Editing a nanobody against a tetratricopeptide repeat protein

The target is a tetratricopeptide repeat protein from Enterobacteriaceae: MKELENPRIESKVNSFVEKGNELHDDKKYAQALEQYEKAWSILPEPKPEWQVANWISANIFSAYFDLGDYNEAKKWGEMTLQTRGSEIDTAPSIWVWFVMS

The starting nanobody, numbered sequentially along its chain, is: QVQLVESGGGSVQAGGSLRLSCAASGVIDNMKIMGWFRQAPGKQREFVAAIIVLDGNTYYADSVKGRFTITRDNAKNTMYLQMDSLKPEDTAVYYCNALVHSGSIGLEDYWGQGTQVTVSS

Modelled complex:
Amino acid sequence: MKELENPRIESKVNSFVEKGNELHDDKKYAQALEQYEKAWSILPEPKPEWQVANWISANIFSAYFDLGDYNEAKKWGEMTLQTRGSEIDTAPSIWVWFVMS
Amino acid sequence: QVQLVESGGGSVQAGGSLRLSCAASGVIDNMKIMGWFRQAPGKQREFVAAIIVLDGNTYYADSVKGRFTITRDNAKNTMYLQMDSLKPEDTAVYYCNALVHSGSIGLEDYWGQGTQVTVSS
């Protein structure tokens, strides 16, 4: 997992994530998603290479999950697993739920 | 940040019943899913049952459907697994699990210490 190399991109990503977290904590899940998806959209390709991509995809998962949109939550949970790197540690439970259902 | 404590394991004859409990404490506001996994000697850990905290929807592995029931007491932050019609194949260490989201850390699983369930013929 790598850190972002461009400070301007990193600053914008962090700003969107922070706004998203505030909205998410305030239970404004759709508005939180708008901010998180902006952060995702500006990540350099390939997006799963970045440590911050793991955090953003997990935030998007959580916001969709809180909305009850389990189809989108499953998609973003799968992305979160892809961004964890080569060693699997704790997230196998989320994969198991979505596979088993 | 989340602590999970299982109880209720033990030995029972085939056809018997047990009820497992899992008490959650700590920073529990961010728990999304609670569930049970089990591991028999020489086997990989396997999914047993899960409950979604927000809406109470439940999910079961095929091998336990109709025999096991997962429930949650929101006020006590405690999850239960009622295990009926137990078979020797259900012998395993049962682990409580909670999936938690933190905006700054992401998704994390928390695990209990495990409780032994032994079903004899």
């Amino acid at each position: 997992m790598k850190e972002l190399e461009n400070p301007r991109i990193e600053s914008k990503v962090n700003s969107f994530v922070e706004k998203g977290n505030e909205l998410h904590d305030d239970k404004k899940y759709a508005q939180a998603l708008e901010q998180y998806e902006k952060a995702w959209s500006i990540l350099p390709e390939p997006k799963p290479e970045w440590q911050v991509a793991n955090w953003i995809s997990a935030n998007i998962f959580s916001a969709y999950f809180d909305l009850g949109d389990y189809n989108e939550a499953k998609k973003w949970g799968e992305m979160t697993l892809q961004t964890r790197g080569s060693e699997i540690d704790t997230a196998p439970s989320i994969w198991v739920w979505f596979v088993m259902s | 940040q989340v602590q999970l404590v299982e109880s209720g394991g033990g030995s029972v004859q085939a056809g018997g019943s047990l009820r497992l409990s899992c008490a959650a404490s700590g920073v529990i506001d961010n728990m999304k899913i609670m569930g049970w996994f089990r591991q028999a000697p020489g086997k990989q850990r396997e999914f047993v049952a899960a409950i979604i905290v927000l809406d109470g929807n439940t999910y079961y592995a095929d091998s336990v459907k109709g025999r096991f029931t997962i429930t949650r007491d929101n006020a006590k932050n405690t999850m239960y697994l009622q295990m009926d019609s137990l078979k020797p194949e259900d012998t395993a260490v049962y682990y409580c699990n909670a999936l938690v989201h933190s905006g700054s850390i992401g998704l994390e699983d928390y695990w209990g210490q495990g409780t032994q369930v032994t079903v004899s013929s």

All structures and binding effects here are computed rather than measured, and the predictions may be mistaken.

What happens with Y to F at position 59 in CDR2, together with H to Y at position 101 in CDR3? Predicted affinity rises, and both edits are carried forward. The binder's Y59 has no steady contact, whereas F59 packs against the target's W97. Like the histidine, Y101 touches the target's N59 and S62, but it trades a hydrogen bond to S62 for one to H24. Elsewhere, the binder's N97 gains a hydrogen bond to the backbone of target I94. Either edit could be responsible for the improvement.

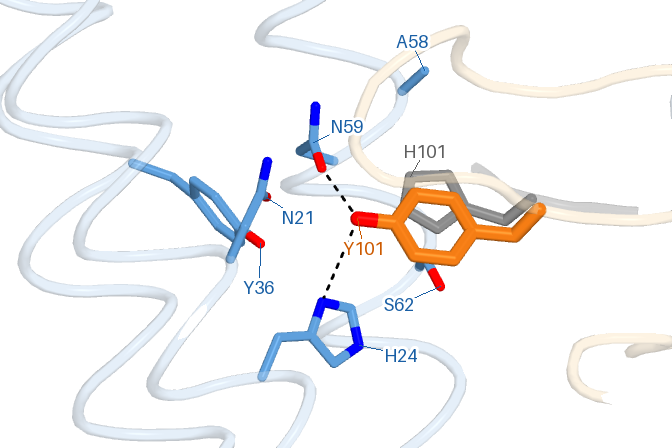
H to Y at position 101, with the old side chain in gray, the new in orange, and target residues including H24, N59 and S62 in blue. Each close-up shows one of several predicted models, with close polar atoms joined by dashes; the discussion ignores those that don't recur across predictions.

How about Y to S at position 101? This mutant badly underperforms the best design so far in silico. Serine hydrogen-bonds to the target's S62, but gives up tyrosine's packing and its bonds to H24 and N59, and the pose shifts. A large polar ring seems to span these helical residues as a small hydroxyl side chain cannot.

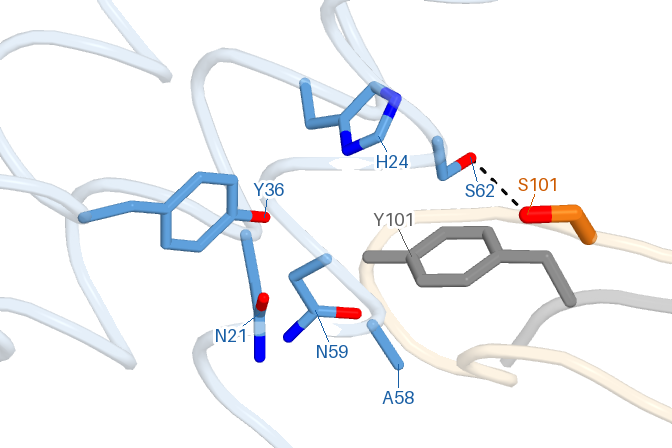
Y to S at position 101, near target H24, N59 and S62.

What does A to M at position 50 do? It is predicted to be harmful. This CDR2 alanine rests against the target's W97, while methionine loses that contact and only grazes I94. The longer chain may not fit the space.

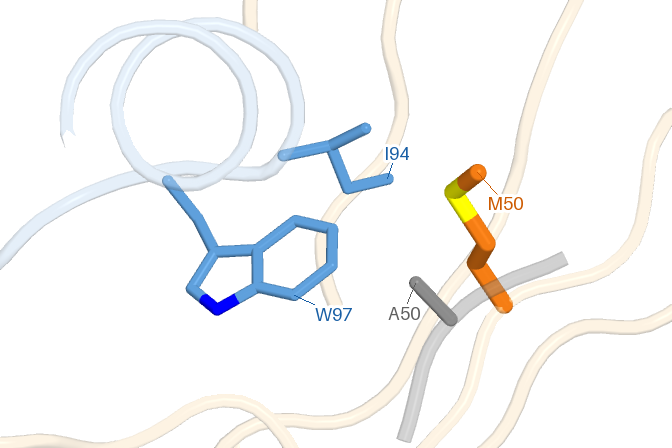
A to M at position 50, beside target I94 and W97.

And L to K at position 54, also in CDR2? Predicted affinity falls. Leucine packs against the target's D66. Lysine might be expected to pair with that acid, but it hydrogen-bonds to the backbone instead, which apparently does not repay the lost packing.

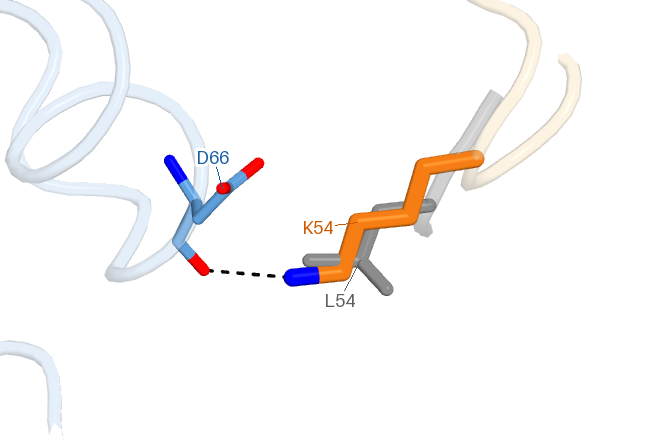
L to K at position 54, beside target D66.

What comes of N to I at position 97 in CDR3? The edit is predicted to be very harmful. Asparagine both packs against the target's I94 and hydrogen-bonds to its backbone. Isoleucine has no polar side-chain group to make that bond and finds no lasting contact.

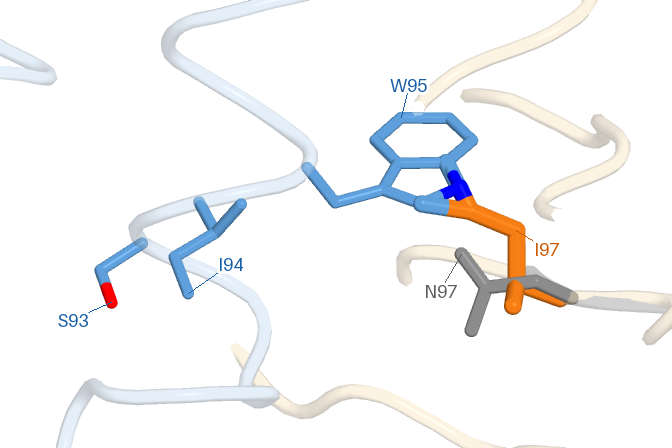
N to I at position 97, near target S93, I94 and W95.

How does A to F at position 50 fare? It underperforms in silico. Phenylalanine keeps alanine's contact with the target's W97 and adds I94 and F98, so the contacts alone do not explain the result. Taken with methionine, it suggests that this spot prefers a small residue.

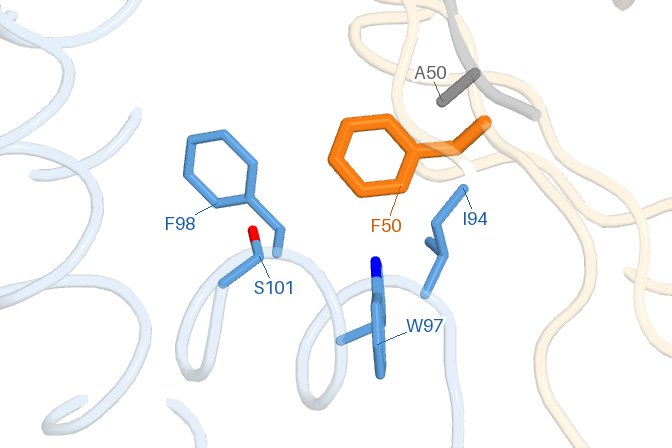
A to F at position 50, among target I94, W97 and F98.

What about L to Y at position 54 with L to I at position 99? Predicted affinity falls sharply. Y54 hardly reaches the target's D66, where leucine sits in contact. In CDR3, I99 keeps the target's W95 but exchanges F61 for I94. Either loss of packing could matter, and this mutant cannot separate them.

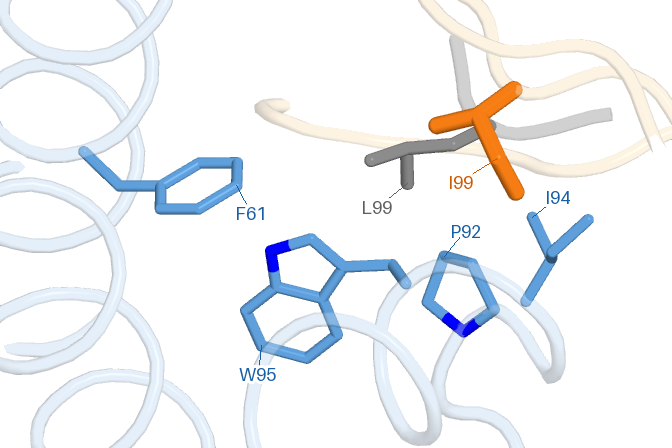
L to I at position 99, near target F61, I94 and W95.

Where does L to I at position 107 in CDR3 lead? Predicted affinity drops. Isoleucine retains leucine's contacts with the target's A58, F61 and W95, adding T80 and a backbone hydrogen bond to R84. The binder's G103, however, loses its backbone bond to target W55. Branching nearer the backbone may disturb the loop, though the contacts give no clear answer.

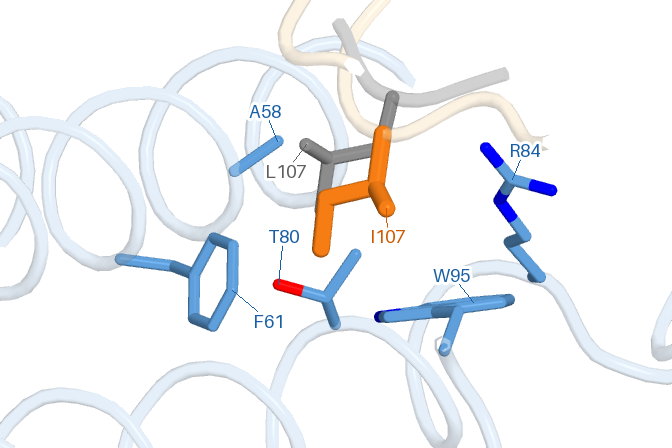
L to I at position 107, among target A58, F61, T80, R84 and W95.

What follows from K to A at position 32 plus G to A at position 106? The mutant does far worse in silico, and no reliable pose emerges. In CDR1, K32 lays its chain against the target's F65 and forms a salt bridge with D66, a pairing alanine cannot offer. G106 only brushes the target's A58, but may give CDR3 useful flexibility. Either edit could account for the drop.

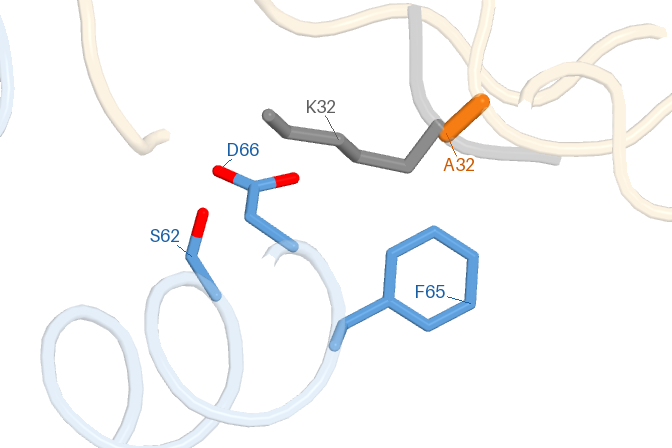
K to A at position 32, near target S62, F65 and D66.

How does N to Y at position 97 turn out? Predicted affinity falls steeply. Tyrosine packs against the target's S93 but loses both the packing and the backbone bond at I94. Its hydroxyl probably sits too far out to replace the short amide.

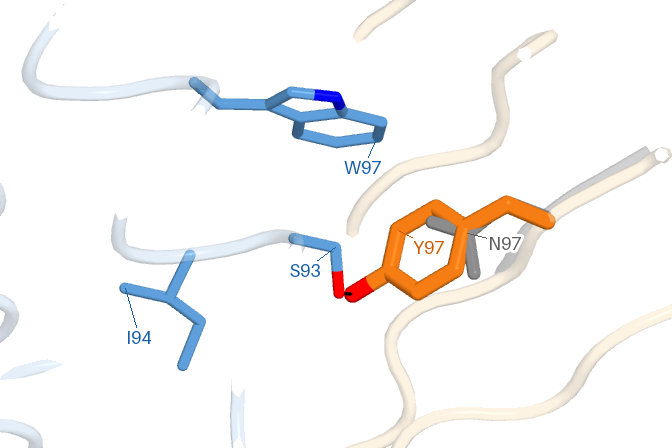
N to Y at position 97, near target S93, I94 and W97.

What happens when I to L at position 52 joins D to S at position 109? The pair is predicted to be very harmful. In CDR2, L52 keeps isoleucine's contact with the target's F65 but swaps Y70 for V99. In CDR3, D109 hydrogen-bonds to the target's S93, whereas serine merely skims P92. The pose shifts and the binder's I33 leaves target I94 and F98, so the damage seems to spread beyond the edited sites.

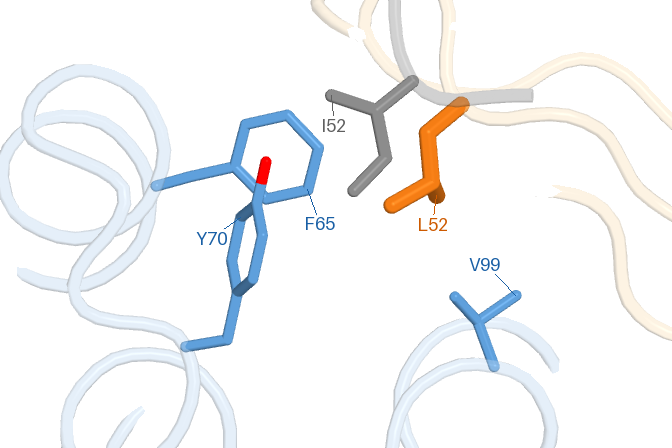
I to L at position 52, near target F65, Y70 and V99.

And N to L at position 97? It underperforms by a wide margin in silico. Leucine resembles asparagine in shape and still packs against the target's I94, but cannot bond to its backbone. Isoleucine and tyrosine lose that bond too, which points to it as the reason asparagine suits this site.

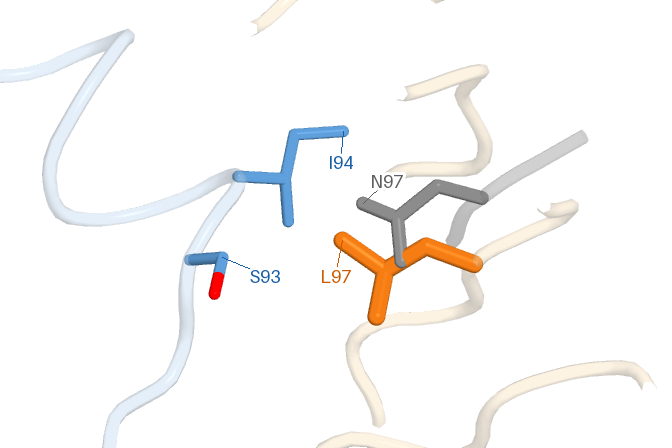
N to L at position 97, beside target S93 and I94.

What does L to F at position 107 bring? A large fall in predicted affinity. The ring keeps the target's A58 and F61 but trades W95 for S62, and the binder's L99 loses its hold on F61. Since isoleucine also fares worse, leucine's shape seems to matter beyond its being hydrophobic.

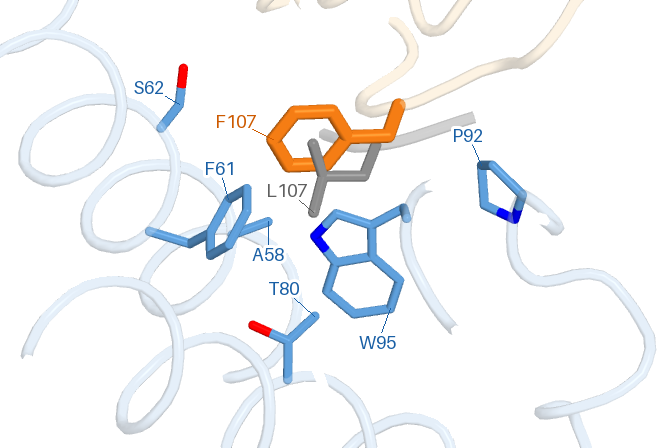
L to F at position 107, among target A58, F61, S62 and W95.

How about G to K at position 35 in CDR1? This is predicted to be very harmful. Glycine makes only slight contact with the target's I94, and with lysine no dependable complex is modelled. There may be no room for a long, charged side chain beside this hydrophobic residue.

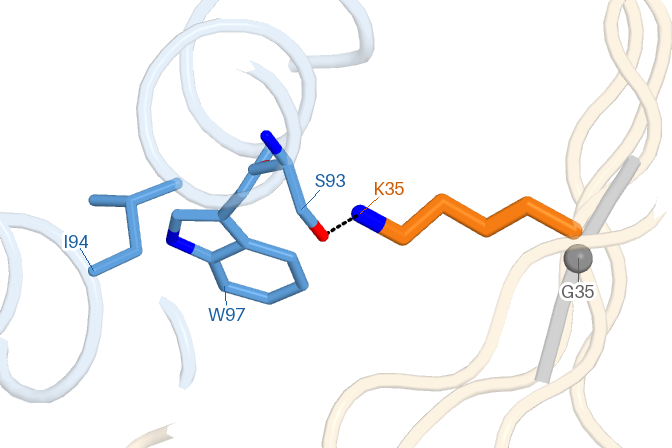
G to K at position 35, near target S93, I94 and W97.

What if K to A at position 32 is paired with D to S at position 109? Predicted affinity plunges, and the pose is uncertain. The edits remove the side chains that form the salt bridge to the target's D66 and the hydrogen bond to S93. Both mutants carrying A32 lack a reliable pose, which hints that K32 is an anchor, although neither tests it alone.

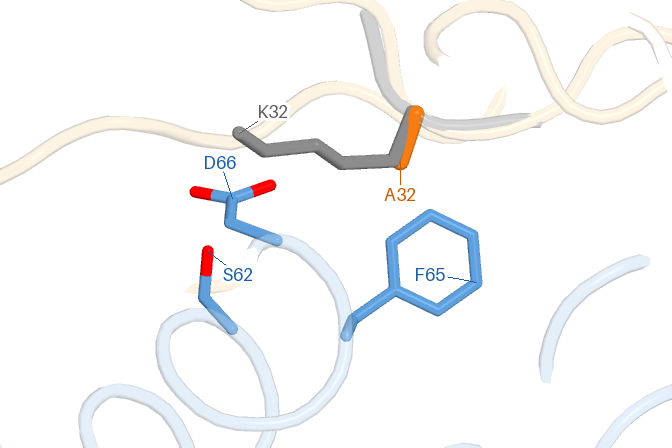
K to A at position 32, with the mutant laid onto the earlier design's pose near target S62, F65 and D66.

What about I to V at position 52 with N to L at position 97? The mutant strongly underperforms in silico. The shorter valine keeps the target's F65 but loses Y70, while the binder's L97 touches S93 in place of bonding to I94. The leucine edit is already very harmful by itself in the predictions, so valine's share is unclear.

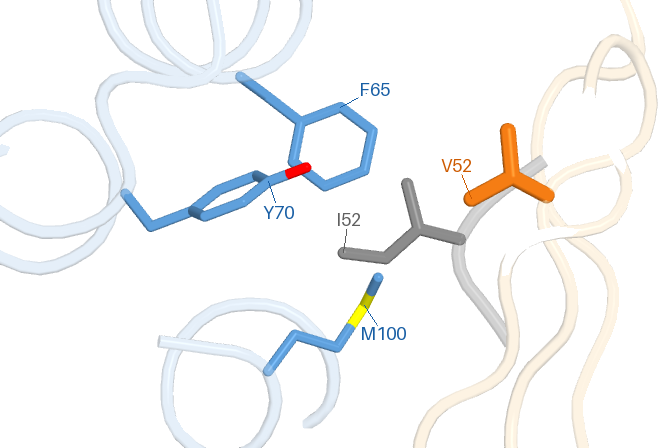
I to V at position 52, near target F65 and Y70.

What does G to K at position 103 in CDR3 do? Predicted affinity rises sharply, and the edit is kept. Glycine uses its backbone to hydrogen-bond to the target's N21 and W55. Lysine instead packs against N21 and forms a salt bridge with D25, and the binder's E108 gains a salt bridge to target R84. These charge pairs plausibly outweigh the lost bonds. Unlike lysine at position 54, this one reaches the acidic side chain.

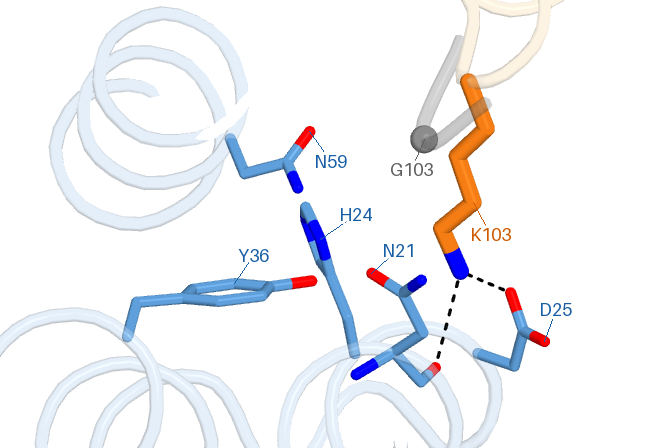
G to K at position 103, near target N21, H24 and D25.

The best design overall carries Y to F at position 59, H to Y at position 101 and G to K at position 103. It far outperforms the starting nanobody in silico, with a confidently predicted interface: QVQLVESGGGSVQAGGSLRLSCAASGVIDNMKIMGWFRQAPGKQREFVAAIIVLDGNTFYADSVKGRFTITRDNAKNTMYLQMDSLKPEDTAVYYCNALVYSKSIGLEDYWGQGTQVTVSS

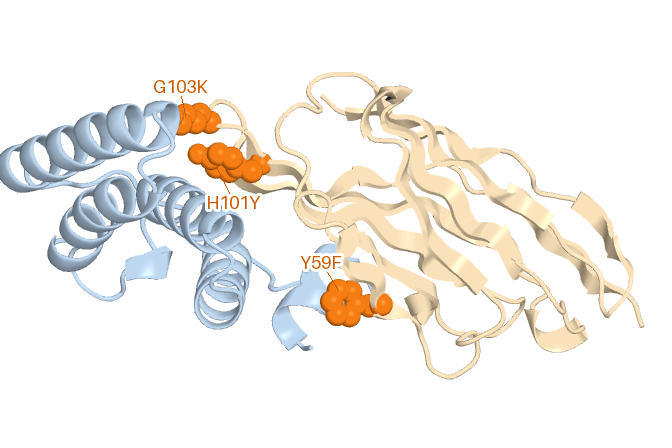
The final complex, with the target in pale blue, the binder in pale orange and side chains that differ from the start as orange spheres.

For this target, the predictions favor a closely fitted hydrophobic core. The binder's I33 and I52 cover target F65, its L99 and L107 meet F61 and W95, and its F47, A50 and F59 gather on W97. Framework residues F37 and W111 lie against the target's P92 and S93. Position 50 appears to need a small side chain, position 35 a glycine rather than lysine, and positions 54 and 107 do best with leucine among the residues tried.

Around that core, the predictions favor well-placed polar groups: asparagine at binder position 97 for the backbone of target I94, tyrosine at 101 across H24, N59 and S62, lysines at 32 and 103 for D66 and D25, and glutamate at 108 for R84. They argue against adding bulk in tight spots, replacing the amide at position 97 with a hydrophobic group, shrinking the ring at 101 to serine, or adding a positive charge that does not reach an acidic side chain.